Client: How can an antibody grip a helical surface where hydrophobic side chains lie among acidic ones? My target is the crAss001_48 related protein from Tenacibaculum piscium.

Target: MNELRTKLITEANELNEKIDKLATFMDTDAFYEIDPLQSMLLGIQLNSMLSYYKTLETRVELMDVR

Starting Fv: VH: EVQLQQSGVELVRAGSSVKMSCKASGYTSTDYYMNWVKQRPGQGLEWIGYNNLGDGDTAYNEKFKGKTTLTVDKSSSTAYMQLRSLTSEDSAVYFCARGTPVPILRGMAYWGQGTTLTVSS VL: DIQMTQIPSSLSASLGDRVSISCRASQDVSHYLNWYQQKPDGTIKLLIYFKSVLRSGVPSRFSGSGSGTDYSLTISNLEQEDIATYFCQQNNSLPSTFGGGTKLEIK

In silico complex, binder last:
């Protein structure tokens, strides 16, 4: 149980690093110069990553609730 | 139900110290960060610092470093804040607030009800 | 320290209105921008984190947006329960800092 919880937290931290990098890139001028379909898909990708993060957070919270 | 229960109203003399508590319940784990936040009447919120209930890792807002001591009792899942050398500027409501065990996106998801401190001359 | 400037300091609106609250940081906060609601009884809850992610259980009429130094909270279709003071918070850099608050009243 503690080992799984630690792995979920580690995975969420790694996911946050990727979320932060993608969100930062999407705020640059370079982002608006890439292929328009790719830029749209990156927006969808960011939303998917945020949903995944919320899921990891919820799993950990459920392990902590009595 | 996850709850943060703070100690009651404090009325104290200037120059003295006070120690207030924040007890976490509804959780089976203590490895999360407890934050403390000050709210003076008619003013906004100020972050004081945090400590980790599991390992005692602590950080302070430099503004409060000489004023406050944050401690934890792991066995009771209780965080404490001691304020020393009290002045009228310390009169405020003090909140404890917990982030999630996943610290990255960094909202304070759970808040205590606040402890009102009044410092009299 | 990063200064957070919140505008307006108070706001009066009608039921069903759409309102926006502005939060500007003195430095780039890289999307680590949260919004909190403080009800008149003093209770505080997290509404939005990472500029735009709704906390579970928060109505979808709340939304957040922005980037860099400029962020906003939008409340659509105002309801009586939205009477509160709203605070932004940056948590990109220690010390974490809050905006001065926006008191919302329903007329």

Consultant: It must cover nonpolar surface without stranding charges. All structures and binding effects here are predictions from computer-modelled interfaces, not measurements. Numbering is sequential along each chain, and each mutant is built on and compared with the baseline, the best design so far.

Client: What does heavy-chain p.Val102Phe/p.Leu105Ile with light-chain p.Arg55Glu do?

Consultant: It outperforms the start in silico and becomes the baseline. In CDR-H3, Phe102 keeps valine's contacts with target Ala12, Tyr53, Glu57 and Val60 and also reaches Ile9. Ile105 extends beyond target Tyr53 to Asn16 and Ile19. The light chain loses its salt bridge to target Glu61, but heavy-chain Arg98 gains one. Broader packing plausibly helps, though no replacement is isolated.

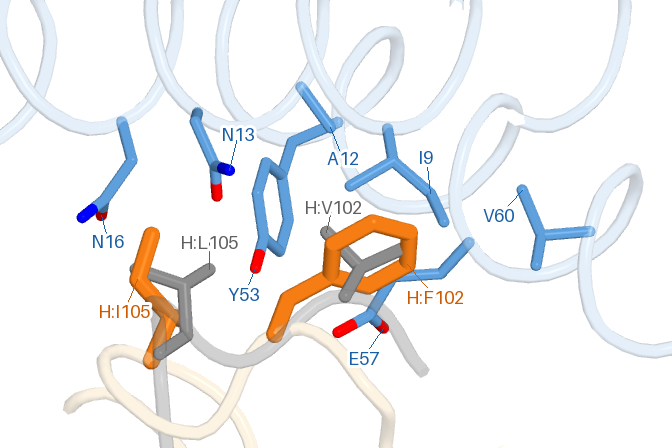
Heavy-chain p.Val102Phe/p.Leu105Ile near target Ile9, Asn16 and Tyr53, with old side chains gray, new ones orange and target residues blue. In every panel, a dashed line is a polar contact in that particular model; some don't hold up in repeat predictions, and the text doesn't count them.

Client: And heavy-chain p.Thr28Pro/p.Phe102Val/p.Ile104Leu?

Consultant: This mutant underperforms in silico, and its placement is too uncertain to read contacts from. Valine may give up some packing, and proline lacks the amide hydrogen that Thr28 may use in its backbone bond with target Asp64.

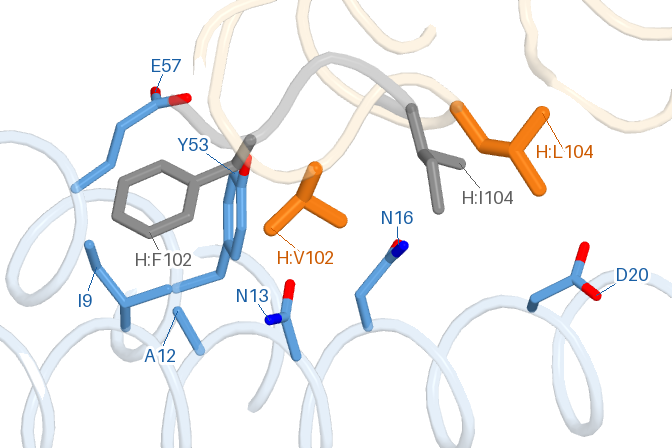
Heavy-chain p.Phe102Val/p.Ile104Leu near target Ile9, Asn16 and Tyr53.

Client: What about heavy-chain p.Thr28Asn/p.Tyr32Glu/p.Thr100Asp with light-chain p.Glu55Lys?

Consultant: It underperforms badly in silico, with no reliable structure. In the baseline, heavy-chain Tyr32 hydrogen-bonds to target Asp64 and Thr100 lies beside target Glu57 and Glu61, so new carboxylates there probably meet repulsion.

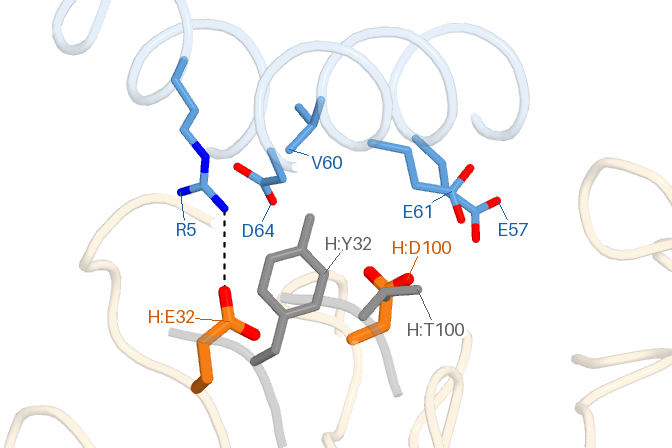
Heavy-chain p.Tyr32Glu/p.Thr100Asp near target Glu57, Glu61 and Asp64.

Client: Heavy-chain p.Ile105Asn alone?

Consultant: It roughly ties in silico, so isoleucine stays. Packing against target Asn16, Ile19 and Tyr53 gives way to a hydrogen bond with Asn16, apparently an even trade.

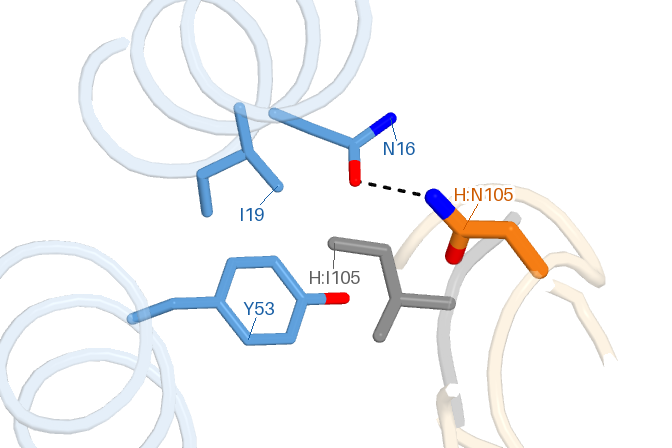
Heavy-chain p.Ile105Asn near target Asn16, Ile19 and Tyr53.

Client: How does heavy-chain p.Thr100Met with light-chain p.Ser30Thr/p.Ser96Tyr fare?

Consultant: It outperforms the baseline in silico, and all three replacements carry forward. Where threonine only grazes target Glu57 and Glu61, Met100 lies against both; a long, neutral side chain can cover glutamate's methylene groups. Light-chain Thr30 merely brushes the target and Tyr96 makes no lasting contact, so methionine is the likeliest contributor, though unproven.

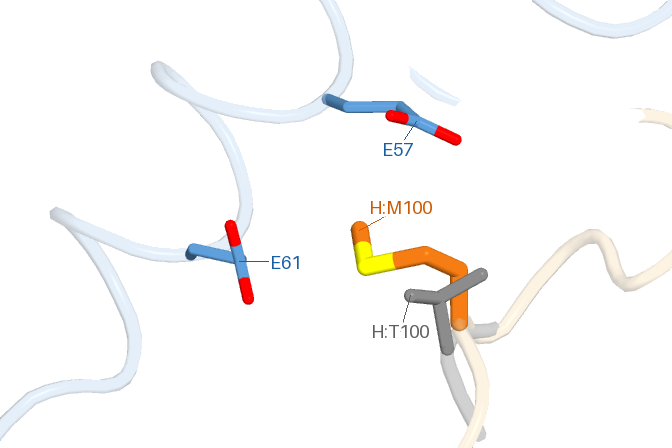
Heavy-chain p.Thr100Met near target Glu57 and Glu61.

Client: And heavy-chain p.Ile105Leu?

Consultant: Little changes in silico, and Ile105 remains. Leucine keeps target Tyr53 but loses Asn16 and Ile19, suggesting those extra contacts count for little.

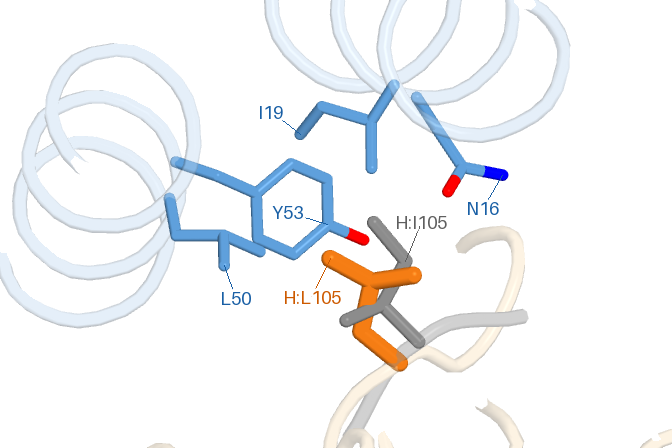
Heavy-chain p.Ile105Leu near target Asn16, Ile19 and Tyr53.

Client: What of heavy-chain p.Pro103Arg/p.Ile104Leu with light-chain p.Asp28Lys/p.Tyr49Ile?

Consultant: This set outperforms in silico and is the new baseline. Light-chain Asp28 sits near target Asp27; lysine removes that like-charge pairing and hydrogen-bonds to the Asp27 backbone, a plausible benefit. Heavy-chain Leu104 packs against target Glu17 as well as Asn16. Heavy-chain Arg103 and light-chain Ile49 touch only lightly. Elsewhere, light-chain Glu55 gains a salt bridge to target Lys54, while heavy-chain Arg106 loses its bridges.

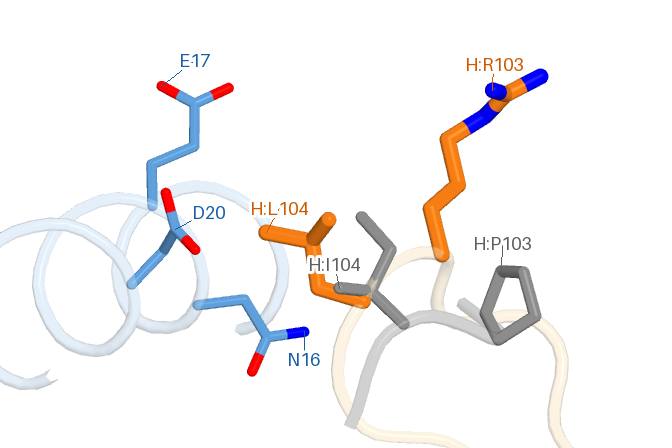
Heavy-chain p.Pro103Arg/p.Ile104Leu near target Asn16, Glu17 and Asp20.

Client: Heavy-chain p.Leu104Gln with light-chain p.His31Tyr/p.Tyr32Lys?

Consultant: It comes out about level in silico and is not kept. Gln104 loses leucine's packing. Light-chain Tyr31 trades a hydrogen bond to target Asp27 for packing against Ile19 and Leu50, and Lys32 turns a hydrogen bond with target Asp20 into a salt bridge. Gains and losses may cancel.

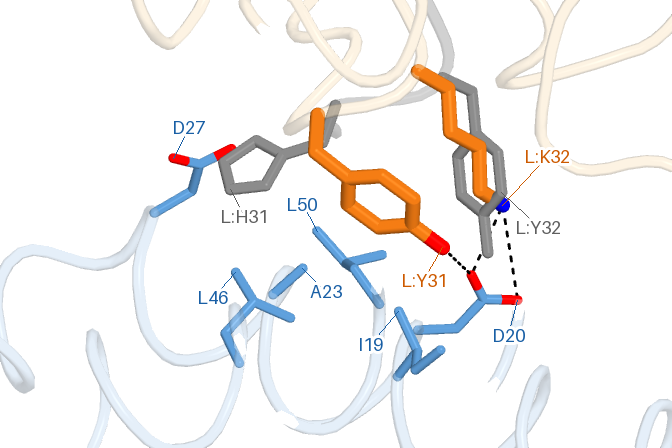
Light-chain p.His31Tyr/p.Tyr32Lys near target Ile19, Asp20, Asp27 and Leu50.

Client: What happens with heavy-chain p.Thr28Pro/p.Met100His/p.Phe102Val and light-chain p.Ile49Tyr?

Consultant: In silico, it underperforms by a wide margin. Pro28 loses threonine's hydrogen bonds to target Asp64, Val102 no longer reaches target Glu57 or Val60, and heavy-chain Arg98 loses its salt bridge. His100 still packs and Tyr49 stays marginal, so those losses seem the likelier causes.

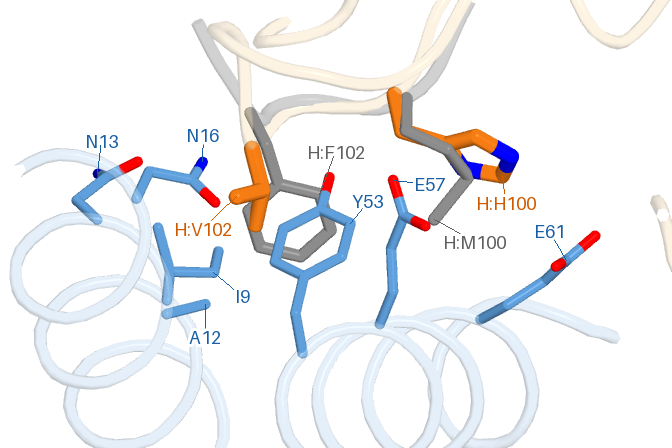
Heavy-chain p.Met100His/p.Phe102Val near target Tyr53, Glu57 and Glu61.

Client: And heavy-chain p.Phe102Tyr/p.Ile105Leu with light-chain p.Ile49Thr?

Consultant: That underperforms in silico. Tyr102 holds none of phenylalanine's contacts steadily, perhaps because its hydroxyl is costly to bury between the helices. Leu105 alone is about neutral on an earlier baseline, and Thr49 loses only a faint contact, so suspicion falls on tyrosine.

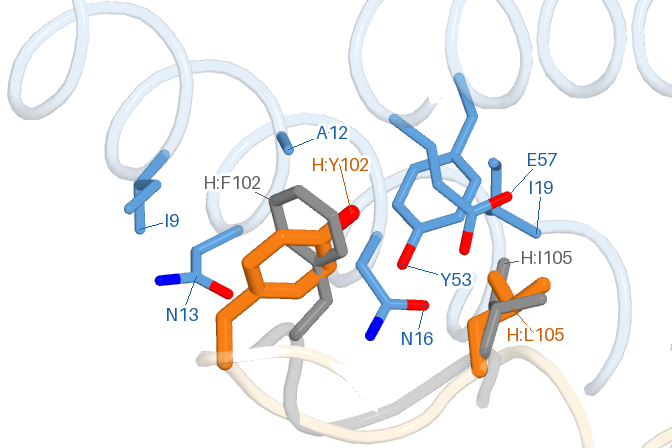
Heavy-chain p.Phe102Tyr/p.Ile105Leu near target Ile9, Ala12, Ile19 and Tyr53.

Client: Heavy-chain p.Met100Lys by itself?

Consultant: Lysine underperforms methionine in silico. It forms a salt bridge with target Glu57 but stops packing against Glu61. The ion pair may not repay the lost packing and the cost of stripping water from the charges.

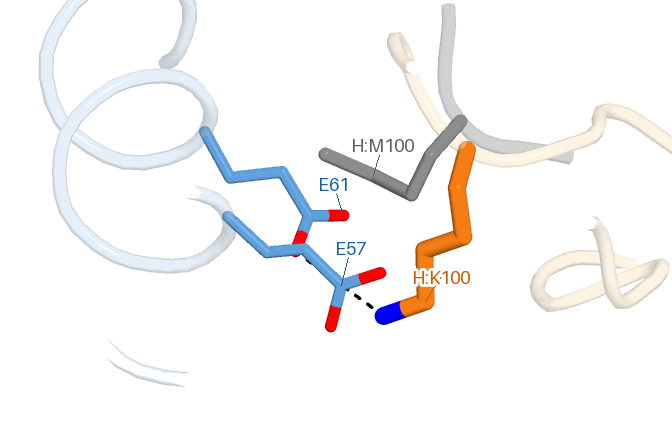
Heavy-chain p.Met100Lys near target Glu57 and Glu61.

Client: And heavy-chain p.Ala109Asn?

Consultant: It outperforms in silico and joins the baseline. Alanine makes no stable contact and asparagine only skims target Glu61, which explains little. The benefit may be indirect: heavy-chain Arg103 gains a salt bridge to target Glu17, and heavy-chain Thr28 exchanges one hydrogen bond to target Asp64 for one to Arg66.

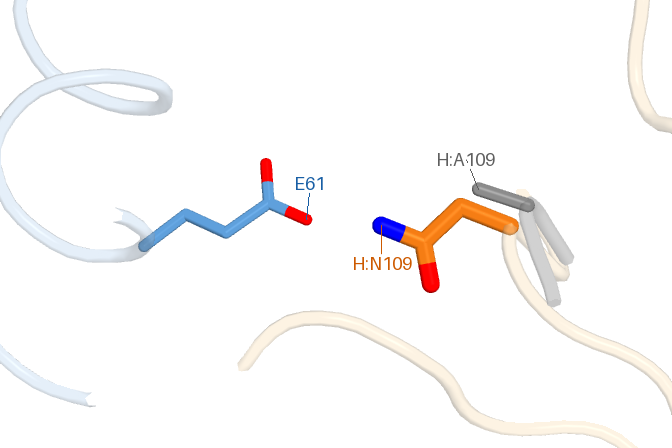
Heavy-chain p.Ala109Asn near target Glu61.

Client: How about heavy-chain p.Tyr32Trp/p.Pro101Arg/p.Tyr110Arg?

Consultant: It underperforms heavily in silico. Trp32 keeps a hydrogen bond to target Asp64 but loses tyrosine's packing, and Arg101 finds no steady partner. Arg110 bridges to target Glu61 while heavy-chain Met100 loses its packing there, possibly another poor exchange.

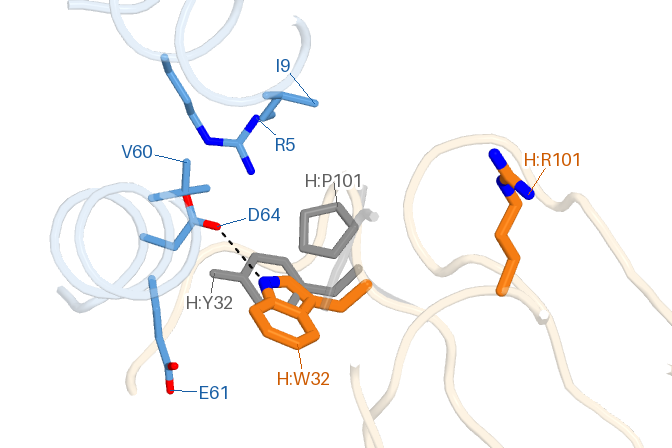
Heavy-chain p.Tyr32Trp/p.Pro101Arg near target Arg5, Ile9 and Asp64.

Client: Heavy-chain p.Tyr32Lys/p.Arg98Asn/p.Met100His/p.Tyr110Met?

Consultant: This mutant also greatly underperforms in silico. Lys32 pairs with target Asp64 but sits near the like charge of target Arg5. Asn98 forfeits the bridge to target Glu61, His100 scarcely meets the glutamates, and Met110 has no stable contact. Any of these could contribute.

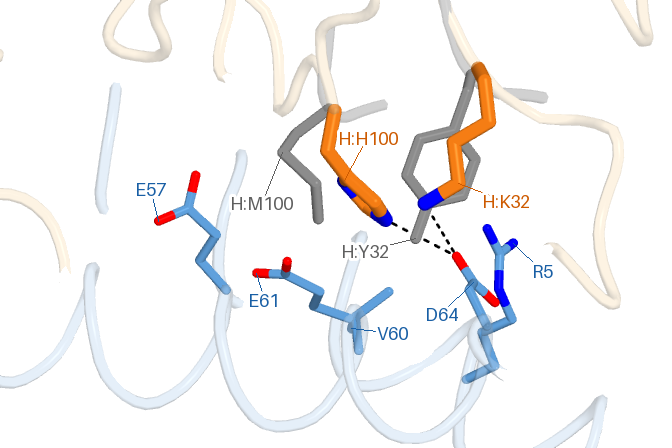
Heavy-chain p.Tyr32Lys/p.Met100His near target Arg5, Glu57, Glu61 and Asp64.

Client: And heavy-chain p.Gly26Ser/p.Tyr32Val/p.Arg103Lys with light-chain p.Ile49Met?

Consultant: The baseline far outperforms it in silico. Ser26 loses glycine's backbone bond to target Arg66, Val32 hardly reaches target Asp64, and Lys103 lacks arginine's bridge to target Glu17. New packing of Met49 against target Lys54 apparently cannot compensate.

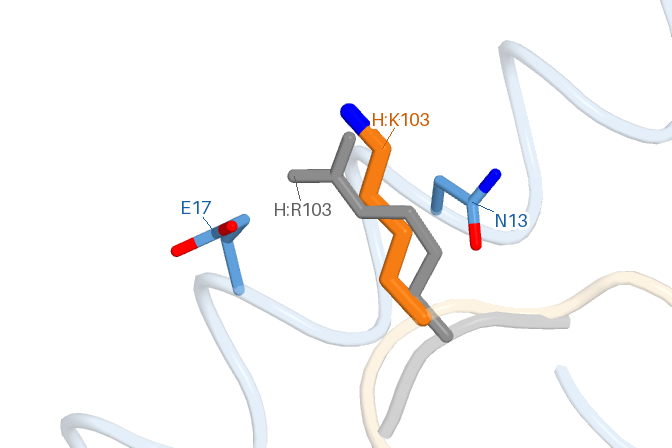
Heavy-chain p.Arg103Lys near target Asn13 and Glu17.

Client: Which design is best overall?

Consultant: The one combining heavy-chain p.Thr100Met/p.Val102Phe/p.Pro103Arg/p.Ile104Leu/p.Leu105Ile/p.Ala109Asn with light-chain p.Asp28Lys/p.Ser30Thr/p.Tyr49Ile/p.Arg55Glu/p.Ser96Tyr. It far outperforms the start in silico, with a confidently predicted interface.

Its sequence: VH: EVQLQQSGVELVRAGSSVKMSCKASGYTSTDYYMNWVKQRPGQGLEWIGYNNLGDGDTAYNEKFKGKTTLTVDKSSSTAYMQLRSLTSEDSAVYFCARGMPFRLIRGMNYWGQGTTLTVSS VL: DIQMTQIPSSLSASLGDRVSISCRASQKVTHYLNWYQQKPDGTIKLLIIFKSVLESGVPSRFSGSGSGTDYSLTISNLEQEDIATYFCQQNNSLPYTFGGGTKLEIK

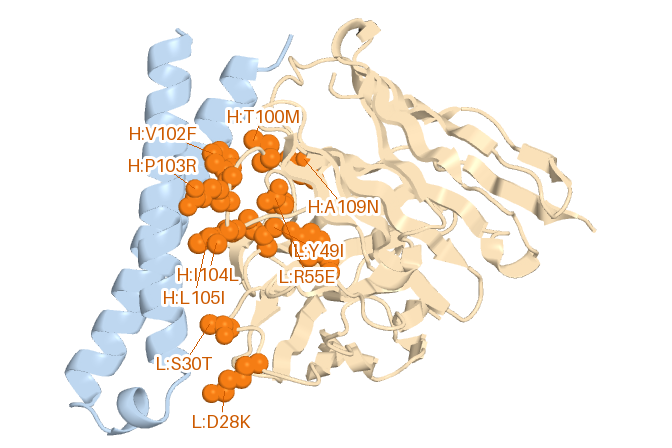
The final complex, with the target pale blue, the binder pale orange and side chains differing from the start as orange spheres.

Client: So what does this target want?

Consultant: The predictions favor a nonpolar CDR-H3 core: Phe102 against target Ile9, Ala12, Tyr53 and Val60, and a long, neutral Met100 across target Glu57 and Glu61. Heavy-chain position 105 is more tolerant, accepting isoleucine, leucine or asparagine, and asparagine is preferred to alanine at 109.

Around that core they favor polar partners: heavy-chain Arg98 and Arg103 for target Glu61 and Glu17, heavy-chain Gly26, Thr28 and Tyr32 for target Asp64 and Arg66, and light-chain Lys28 near target Asp27. Most of these preferences are inferred from grouped replacements.

They argue against acids at heavy-chain 32 and 100, proline at 28, and valine or tyrosine at 102. Even on this acidic surface, they discourage giving up packing to gain a salt bridge.